# An antibody against an acyl carrier protein, one side chain at a time

Let us begin with a phenylalanine. It sat on a helix of our target, an acyl carrier protein family member from Thermodesulfobacteriota, with a valine and a leucine nearby. Together they formed a greasy patch bordered by polar and charged residues.

Here was the target sequence: MTSDELKNIILEIIRDIAPEADLSELDPDTRFRDQFEFSSVDFLNFSIKLQERLGIRIPETECPLLASLSGCLSYLGPKYRQKEV

And here was the starting antibody Fv: VH: QVQLQQSGPRLVRPSQTLSLTCAISGDSVSNIFVLWSWIRQSPSRGLEWLGRTLLLGAIYNDYAVSVKSRITVNPDTSRNQFTLQLNSVTPEDTALYYCARLARLGPSIHAWAFDYWGQGTLVTVSS VL: QSALTQPASVSGSPGQSITISCTGTSSDVSSKSYINWYQQHPDKAPKVLLYENSKRASGVSSRFSGSKSGNTASLTISGLQAEDQADYHCSSLVVSLGDVFGGGTKLTVL

Structure prediction before any mutation:
């Protein structure tokens, strides 16, 4: 899976969870909750949906790394490749 | 079996800080699958959500717009509890205060509900 | 003004069915919002009855049912019993408003 494909999956999940979020000028290095309305429930739902969509488990101590787009890509890229046989 | 036990003063003077504690048994304040919440109830406003905390590596708090300039919710892992602090209170903050657990009751991300509540604390703000 | 509107009171006789409505009144209570129902007896904390519009919480009688059509959710209590006399609150989780509750409905069993 390419970084662009992973980015698209992440943004699709955010649109499903928080459809009012404006993603047109998303800063990849800023936390989601610092650039649009993204509650603690939204973040937890995002983590749940991401794990389901990618077929992976994310230890709770590592969930804070998912708070921004760049954090997600850095964390998930290696993990997704490891899941592939 | 989860139980939420509230404590704190029942009379607070105007301009002071209202402080309440919710002690948890049968669960952990650091449970990553739930959120720990404060809700109050008054005849004029009904049930009113105030805020919640999620302890997930870091602390993630959401606060109601109406109180967000005056509220703090803090988890305490060493005592397995969480607290409410509401600054600069007025008589309009007189209410029955509840702590509650927000949890998913089913597999859907839409299944969030308040499944366990504290016994309630009536707090009067008066001179 | 709550973003969820309920009638202030309803009444019914033992054995009858009654319905309590809960209507979203703002665009922020959108189609993504799902309605929960809580029962509250006098001097007690609320107790969850239904979640996700119609799903019963553990231990809740099948006499309690729920539905949602457009912006209006409904709680129906069939076979009304004296112990059903309580306040009933609807709620929704909304990003821009946080958790939102209706004004509550007092059910009297006559």
């Amino acid at each position: 899976m390419t970084s662009d494909e992973l980015k698209n999956i992440i943004l699709e999940i955010i649109r499903d969870i928080a459809p009012e979020a404006d993603l047109s000028e998303l800063d990849p290095d800023t936390r989601f909750r610092d650039q649009f309305e993204f509650s603690s429930v939204d973040f937890l739902n995002f983590s749940i949906k991401l794990q389901e969509r990618l077929g992976i488990r994310i230890p709770e101590t590592e969930c804070p790394l998912l708070a921004s787009l760049s954090g997600c890509l850095s964390y998930l890229g290696p993990k997704y490749r490891q899941k592939e046989v | 079996q989860v139980q939420l036990q509230q404590s704190g003063p029942r009379l607070v003077r105007p301009s002071q800080t209202l402080s309440l504690t919710c002690a948890i048994s049968g669960d952990s304040v650091s449970n990553i699958f739930v959120l720990w919440s404060w809700i109050r109830q008054s005849p004029s406003r009904g049930l009113e959500w105030l805020g919640r905390t999620l302890l997930l590596g870091a602390i993630y708090n959401d606060y109601a717009v109406s109180v967000k300039s005056r509220i703090t919710v803090n988890p305490d892992t060493s005592r397995n509890q969480f607290t409410l602090q509401l600054n600069s209170v007025t008589p309009e903050d007189t209410a029955l205060y509840y702590c509650a657990r927000l949890a998913r009751l089913g597999p859907s991300i839409h299944a969030w509900a308040f499944d366990y509540w504290g016994q309630g604390t009536l707090v009067t703000v008066s001179s | 003004q709550s973003a969820l509107t309920q009638p202030a009171s309803v009444s019914g006789s033992p054995g009858q069915s009654i319905t309590i409505s809960c209507t979203g009144t703002s665009s922020d209570v959108s189609s993504k919002s799902y309605i929960n129902w809580y029962q509250q007896h006098p001097d007690k904390a609320p107790k969850v009855l239904l979640y996700e519009n119609s799903k019963r919480a553990s231990g809740v009688s099948s006499r309690f049912s729920g539905s949602k059509s457009g912006n209006t959710a409904s709680l129906t209590i069939s076979g009304l019993q004296a112990e059903d006399q309580a306040d009933y609150h609807c709620s929704s989780l909304v990003v821009s408003l946080g958790d939102v509750f209706g004004g509550g409905t007092k059910l009297t069993v006559l």

Everything I say about binding, structures and outcomes alike, comes from computational prediction rather than measurement. Antibody residues carry HC for heavy chain or LC for light chain, and all others belong to the target. Numbering runs sequentially along each chain. Each mutant was made from, and compared with, the best design so far, which I call the reference.

## The heavy chain around the phenylalanine's helix

The first substitution was HC F33L, in CDR-H1, where the original ring only grazed Leu44. This mutant scored above the start and became the reference. HC Leu33 rested against Glu60, so the smaller side chain may have fitted that edge of the site more easily.

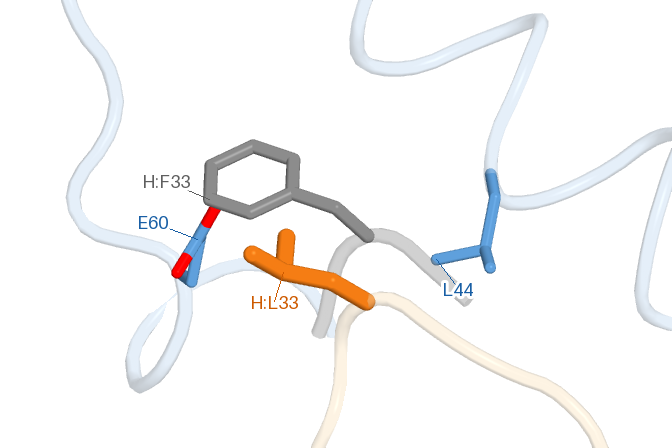
HC F33L near Leu44 and Glu60, with the old side chain gray, the new one orange and target residues blue. In every panel, a dashed line is a polar contact in that particular model; the text counts only contacts that most of the models share.

In CDR-H2, HC R52V replaced an arginine that hydrogen-bonded to Ser40 and leaned on Val41. The modelled interaction hardly changed, and the reference stayed. Valine made no lasting contact with the target, which suggested that the arginine's contacts had been worth little overall.

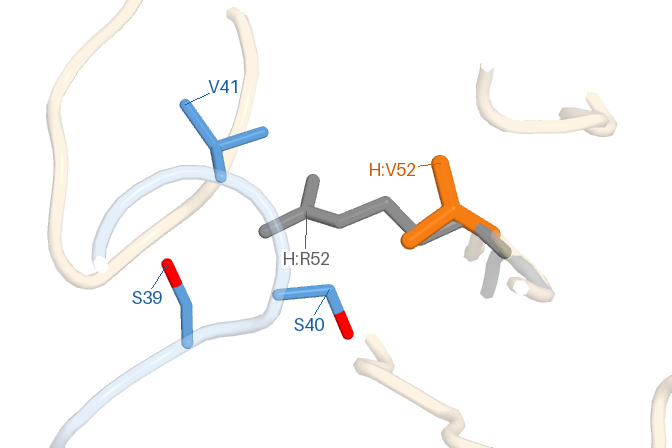
HC R52V beside target Ser39, Ser40 and Val41.

HC W112H altered a CDR-H3 tryptophan that covered Val41 and Leu44 and hydrogen-bonded to Asn45. It scored about level with the reference and was not kept. Histidine held only Val41, and HC Arg104 left Ile48. Meanwhile HC Leu56 reached Leu44 and HC Ile109 reached Ile17, perhaps making up the difference.

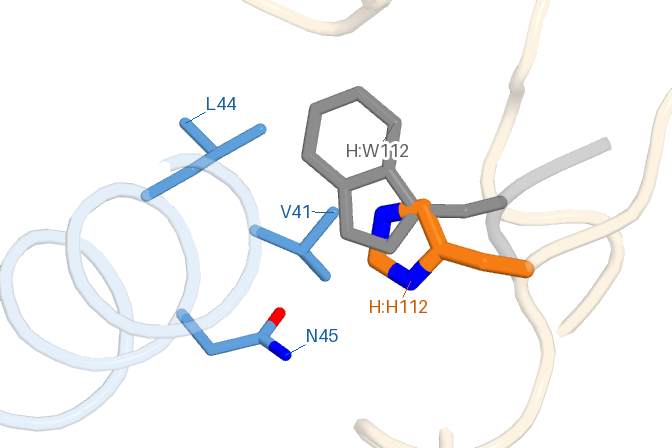
HC W112H with target Val41, Leu44 and Asn45.

HC L56R put a charge in CDR-H2, where leucine lay against our phenylalanine, Phe43, along with Cys63 and Pro64. The modelled interaction got weaker. Arginine touched Leu44 and hydrogen-bonded to Ser47 instead, apparently a poor exchange for covering that nonpolar surface.

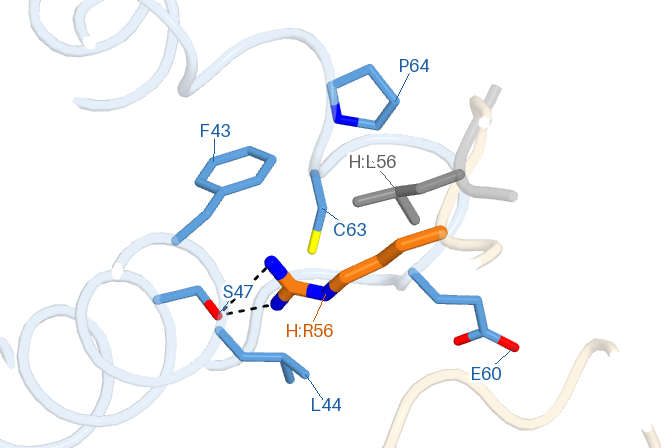
HC L56R among target Phe43, Leu44, Ser47, Glu60, Cys63 and Pro64.

## The light chain and the acidic edge

Over in CDR-L3, LC V95R replaced a valine whose only partner was Glu37. This mutant was expected to be a stronger binder, and it became the reference. Arginine formed salt bridges with Glu20 and Asp42, hydrogen-bonded to the backbones of Ile17 and Glu37, and lay against Ala18 and Asp42. Elsewhere, HC Leu35 gained Leu44, while HC Ile109 lost its backbone hydrogen bond to Asn45. A long, positive side chain rich in hydrogen-bond donors probably suited this cluster of carboxylates and backbone oxygens.

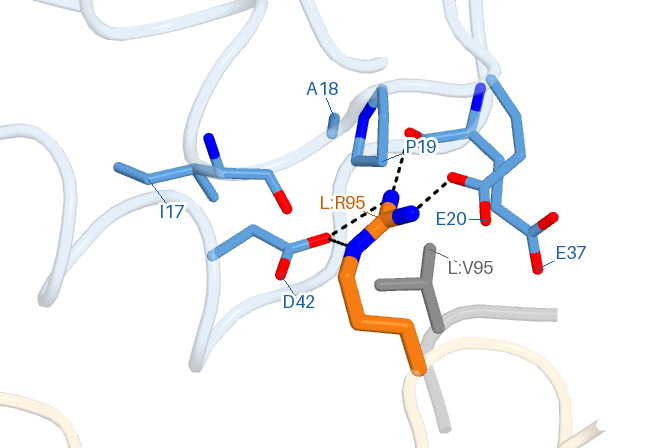
LC V95R among target Ile17, Ala18, Pro19, Glu20, Glu37 and Asp42.

## The helix face from Ser40 to Ile48

HC W112L returned to the tryptophan that met Val41, Leu44 and Asn45. The mutant scored far below the reference. Leucine retained only Val41, HC Leu35 and HC Leu54 both lost Leu44, and HC Leu56 lost Pro64. Histidine had given up the same direct contacts without a penalty, although in an earlier reference. One reading is that a flat aromatic ring here supported the surrounding packing.

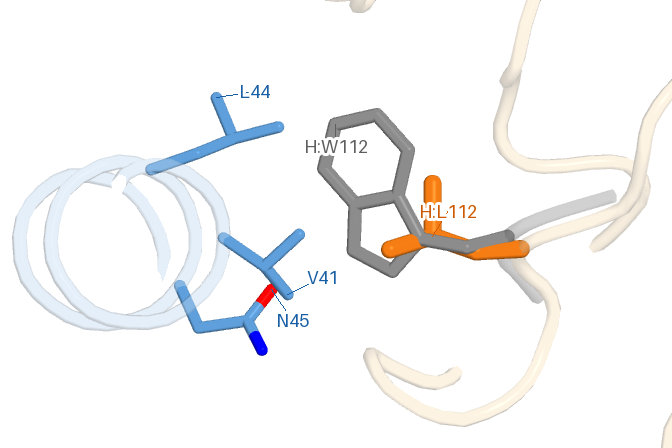
HC W112L with target Val41, Leu44 and Asn45.

HC L54Q changed a CDR-H2 leucine that rested on Ser40 and Leu44. The prediction was for a weaker binder. Glutamine kept both partners, but HC Leu35 slipped off Leu44 and HC Arg52 off Val41. Burying a polar amide without a hydrogen bond to the target may have been costly.

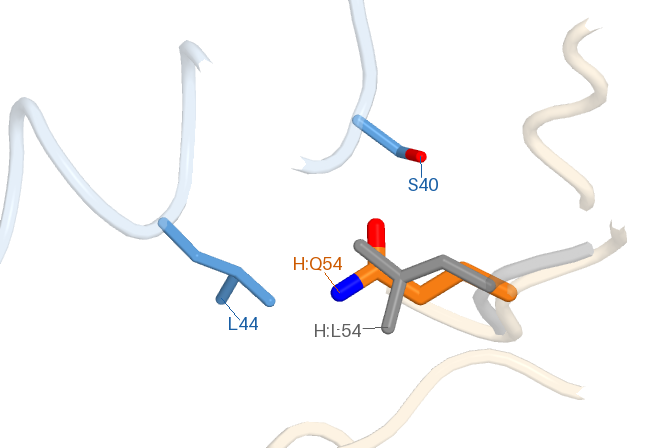
HC L54Q beside target Ser40 and Leu44.

Further along the helix, Ile48 touched a CDR-H3 arginine, the site of HC R104I. Here the modelled interaction weakened. Isoleucine scarcely reached Ile48, possibly because it was too short, though HC W112H had lost that contact without harm.

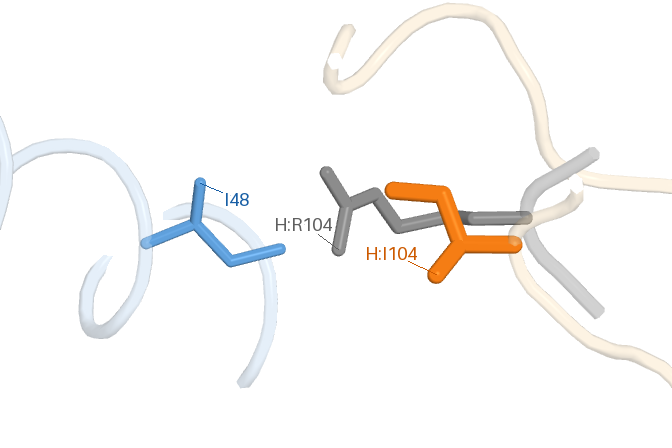
HC R104I next to target Ile48.

## The flanks at Glu60 and Arg33

HC L33K placed a lysine where leucine lay against Glu60. The mutant scored much like the reference, so leucine stayed. Lysine kept the contact and added a salt bridge to Glu60. Such a pairing may only repay the cost of pulling both charges away from water.

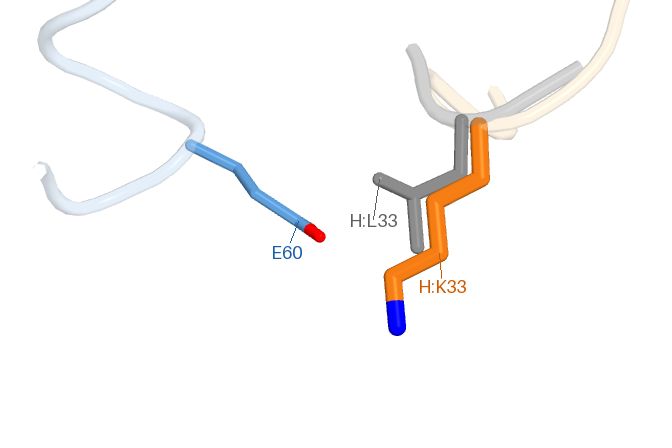
HC L33K next to target Glu60.

On the other flank, HC N61W replaced a CDR-H2 asparagine whose backbone hydrogen-bonded to Arg33. Predicted binding was essentially unchanged, and the substitution was set aside. The bond survived, presumably because it needed no particular side chain. Other contacts were reshuffled: HC Leu54, for instance, gained Phe43 as HC Leu56 lost it.

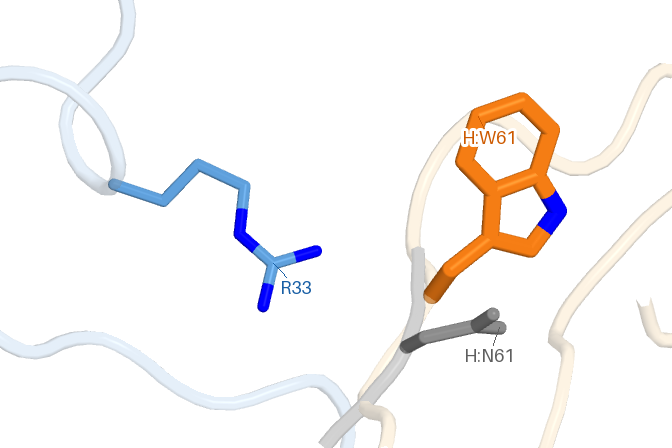
HC N61W next to target Arg33.

## Both chains at Val41

HC R52K swapped one positive residue for another, at an arginine that by now touched only Val41. It scored neither clearly above nor below the reference, which stood. Lysine just brushed Val41, HC Leu35 lost Leu44, and LC Arg95 lost its packing against Asp42. As with valine, the position seemed tolerant.

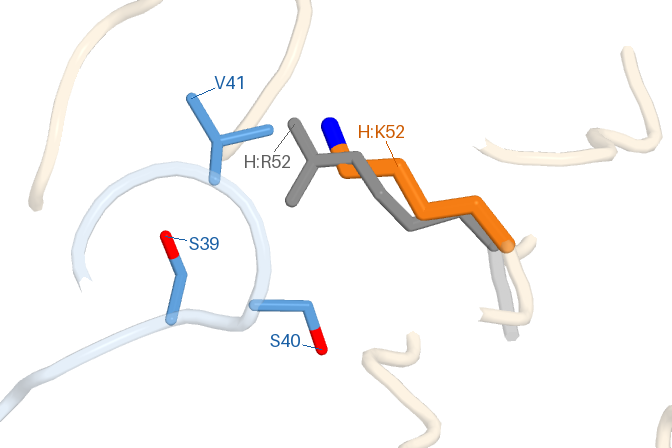
HC R52K beside target Ser39, Ser40 and Val41.

LC L93Y enlarged a CDR-L3 leucine that also sat against Val41. The modelled interaction held steady, and leucine was retained. Tyrosine kept Val41 and added a hydrogen bond to Ser39, which perhaps merely replaced one to water.

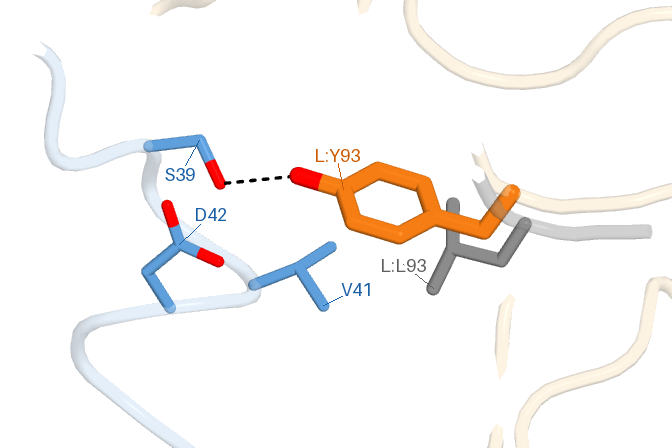
LC L93Y with target Ser39, Val41 and Asp42.

## The rim, from Cys63 to Glu20

HC I32V trimmed a CDR-H1 isoleucine that contacted Glu60 and Cys63. This mutant was expected to bind about as well as the reference and was not carried forward. Valine held Glu60 but let go of Cys63, so that particular contact appeared dispensable.

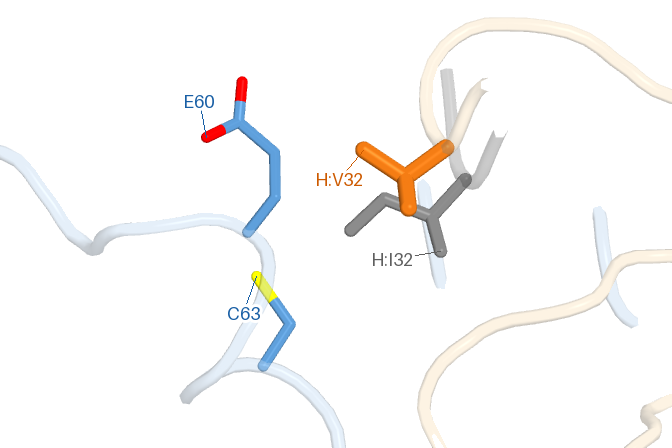
HC I32V beside target Glu60 and Cys63.

LC R95I exchanged the arginine that paired with Glu20 and Asp42 and bonded to the target's backbone. The result scored below the reference. Isoleucine simply rested on Ile17, and HC Leu35 lost Leu44. With both valine and isoleucine behind arginine, the polar network looked like the source of its advantage.

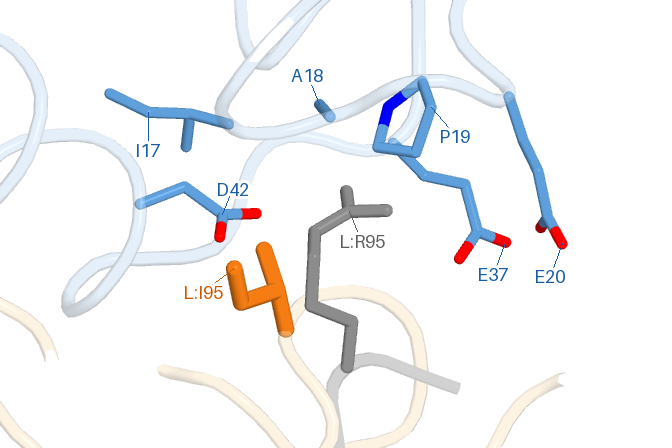
LC R95I among target Ile17, Ala18, Pro19, Glu20, Glu37 and Asp42.

## The nonpolar surface around Val41 and Phe43

HC L102I shifted the branch point of a CDR-H3 leucine that only skimmed Val41. The modelled interaction got stronger, and this mutant became the reference. Isoleucine itself had no persistent target contact. However, HC Ile109 gained Ile17 and recovered its backbone hydrogen bond to Asn45, and HC Ala58 took over Pro64 from HC Leu56. Against that, HC Tyr60 left Arg33 and HC Arg104 left Ile48. The loop may have settled differently, but the contacts gave no clear explanation.

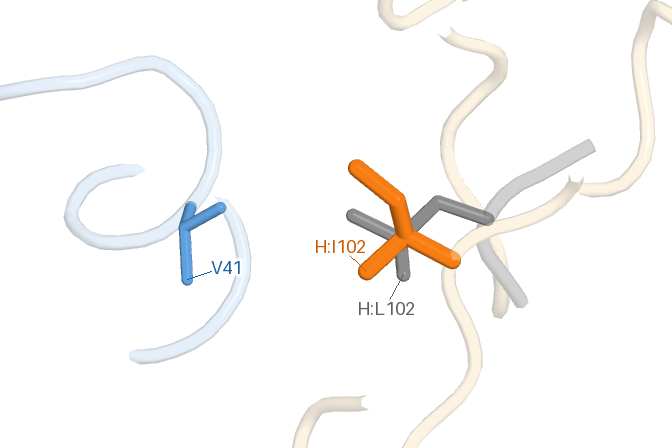
HC L102I near target Val41.

HC L56V shortened the leucine that now lay on Phe43 and Cys63. It was expected to be a weaker binder. Valine touched Phe43 and Pro64 but missed Cys63, and among other shifts, HC Ala58 and HC Ile109 lost their newly gained contacts. Being nonpolar was apparently not enough without leucine's reach and shape.

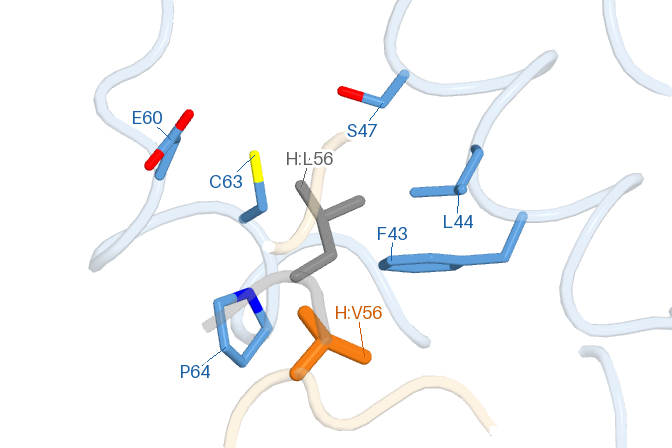
HC L56V among target Phe43, Leu44, Ser47, Glu60, Cys63 and Pro64.

HC L56Q put an amide in place of the same leucine, against Phe43 and Cys63. This mutant scored far below the reference. Glutamine made only glancing contact with Phe43, Leu44, Cys63 and Pro64. Taken with arginine and valine, it suggested that this patch needed both the right size and a hydrocarbon surface.

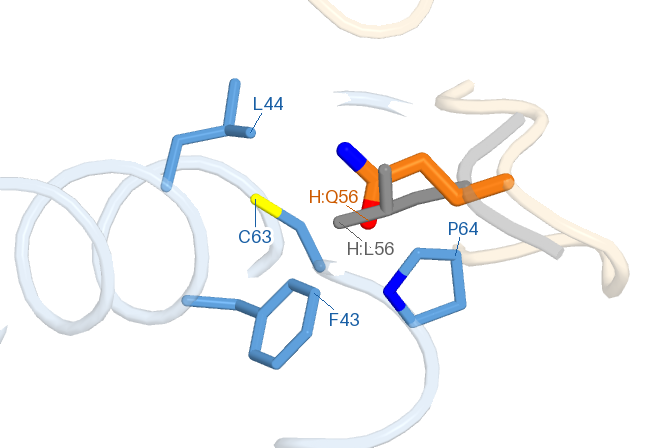
HC L56Q with target Phe43, Leu44, Cys63 and Pro64, the old binder superimposed on the new pose.

LC L93I reshaped the light-chain leucine resting on Val41. The modelled interaction stayed about the same, and so the reference was retained. Isoleucine made no stable target contact, HC Ala58 lost Pro64, and HC Ile109 lost Lys49. Since neither adding nor removing contacts here had mattered, this position probably contributed little.

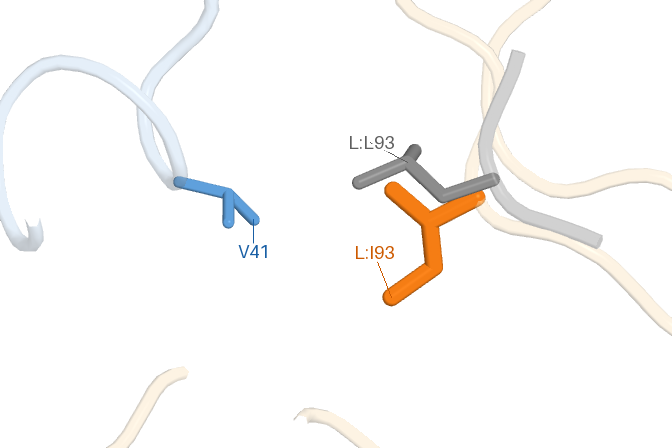
LC L93I near target Val41.

## The whole interface

The best design combined HC F33L, LC V95R and HC L102I. It scored far above the start, and its interface was predicted with confidence.

Its sequence was: VH: QVQLQQSGPRLVRPSQTLSLTCAISGDSVSNILVLWSWIRQSPSRGLEWLGRTLLLGAIYNDYAVSVKSRITVNPDTSRNQFTLQLNSVTPEDTALYYCARIARLGPSIHAWAFDYWGQGTLVTVSS VL: QSALTQPASVSGSPGQSITISCTGTSSDVSSKSYINWYQQHPDKAPKVLLYENSKRASGVSSRFSGSKSGNTASLTISGLQAEDQADYHCSSLVRSLGDVFGGGTKLTVL

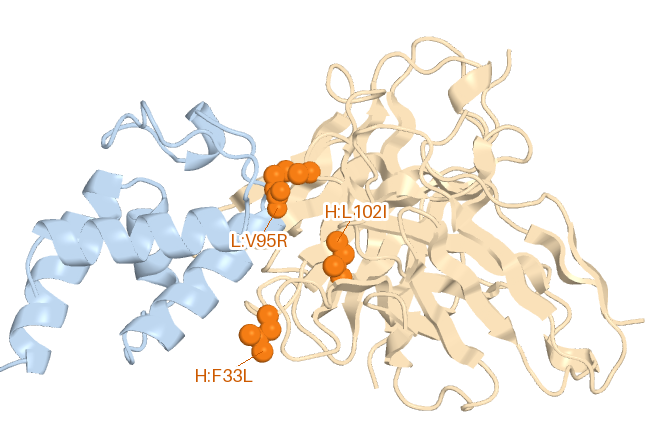
The final complex, with the target pale blue, the binder pale orange and side chains that differ from the start as orange spheres.

So what did this target want? At the nonpolar centre, the predictions favored leucine at HC 56 against Phe43 and Cys63, leucine at HC 54 against Ser40 and Leu44, and an aromatic ring at HC 112 over Val41. At the acidic edge, they favored arginine at LC 95, pairing with Glu20 and Asp42. In the framework, HC Asp62 engaged Arg33 and Ser40 in both the starting and final models, though no mutant tested it.

Around that core, the predictions preferred leucine or lysine to phenylalanine at HC 33, isoleucine to leucine at HC 102, and arginine to isoleucine at HC 104, even though none of these positions held a steady target contact in the final model. HC 32, HC 52, HC 61 and LC 93 tolerated what was tried, and an extra salt bridge or hydrogen bond did not always help. The choices to avoid, by these predictions, were polar side chains on the Phe43 and Leu44 patch at HC 54 or HC 56, a shorter one at HC 56, leucine in place of the ring at HC 112, and a branched hydrocarbon facing the acids at LC 95.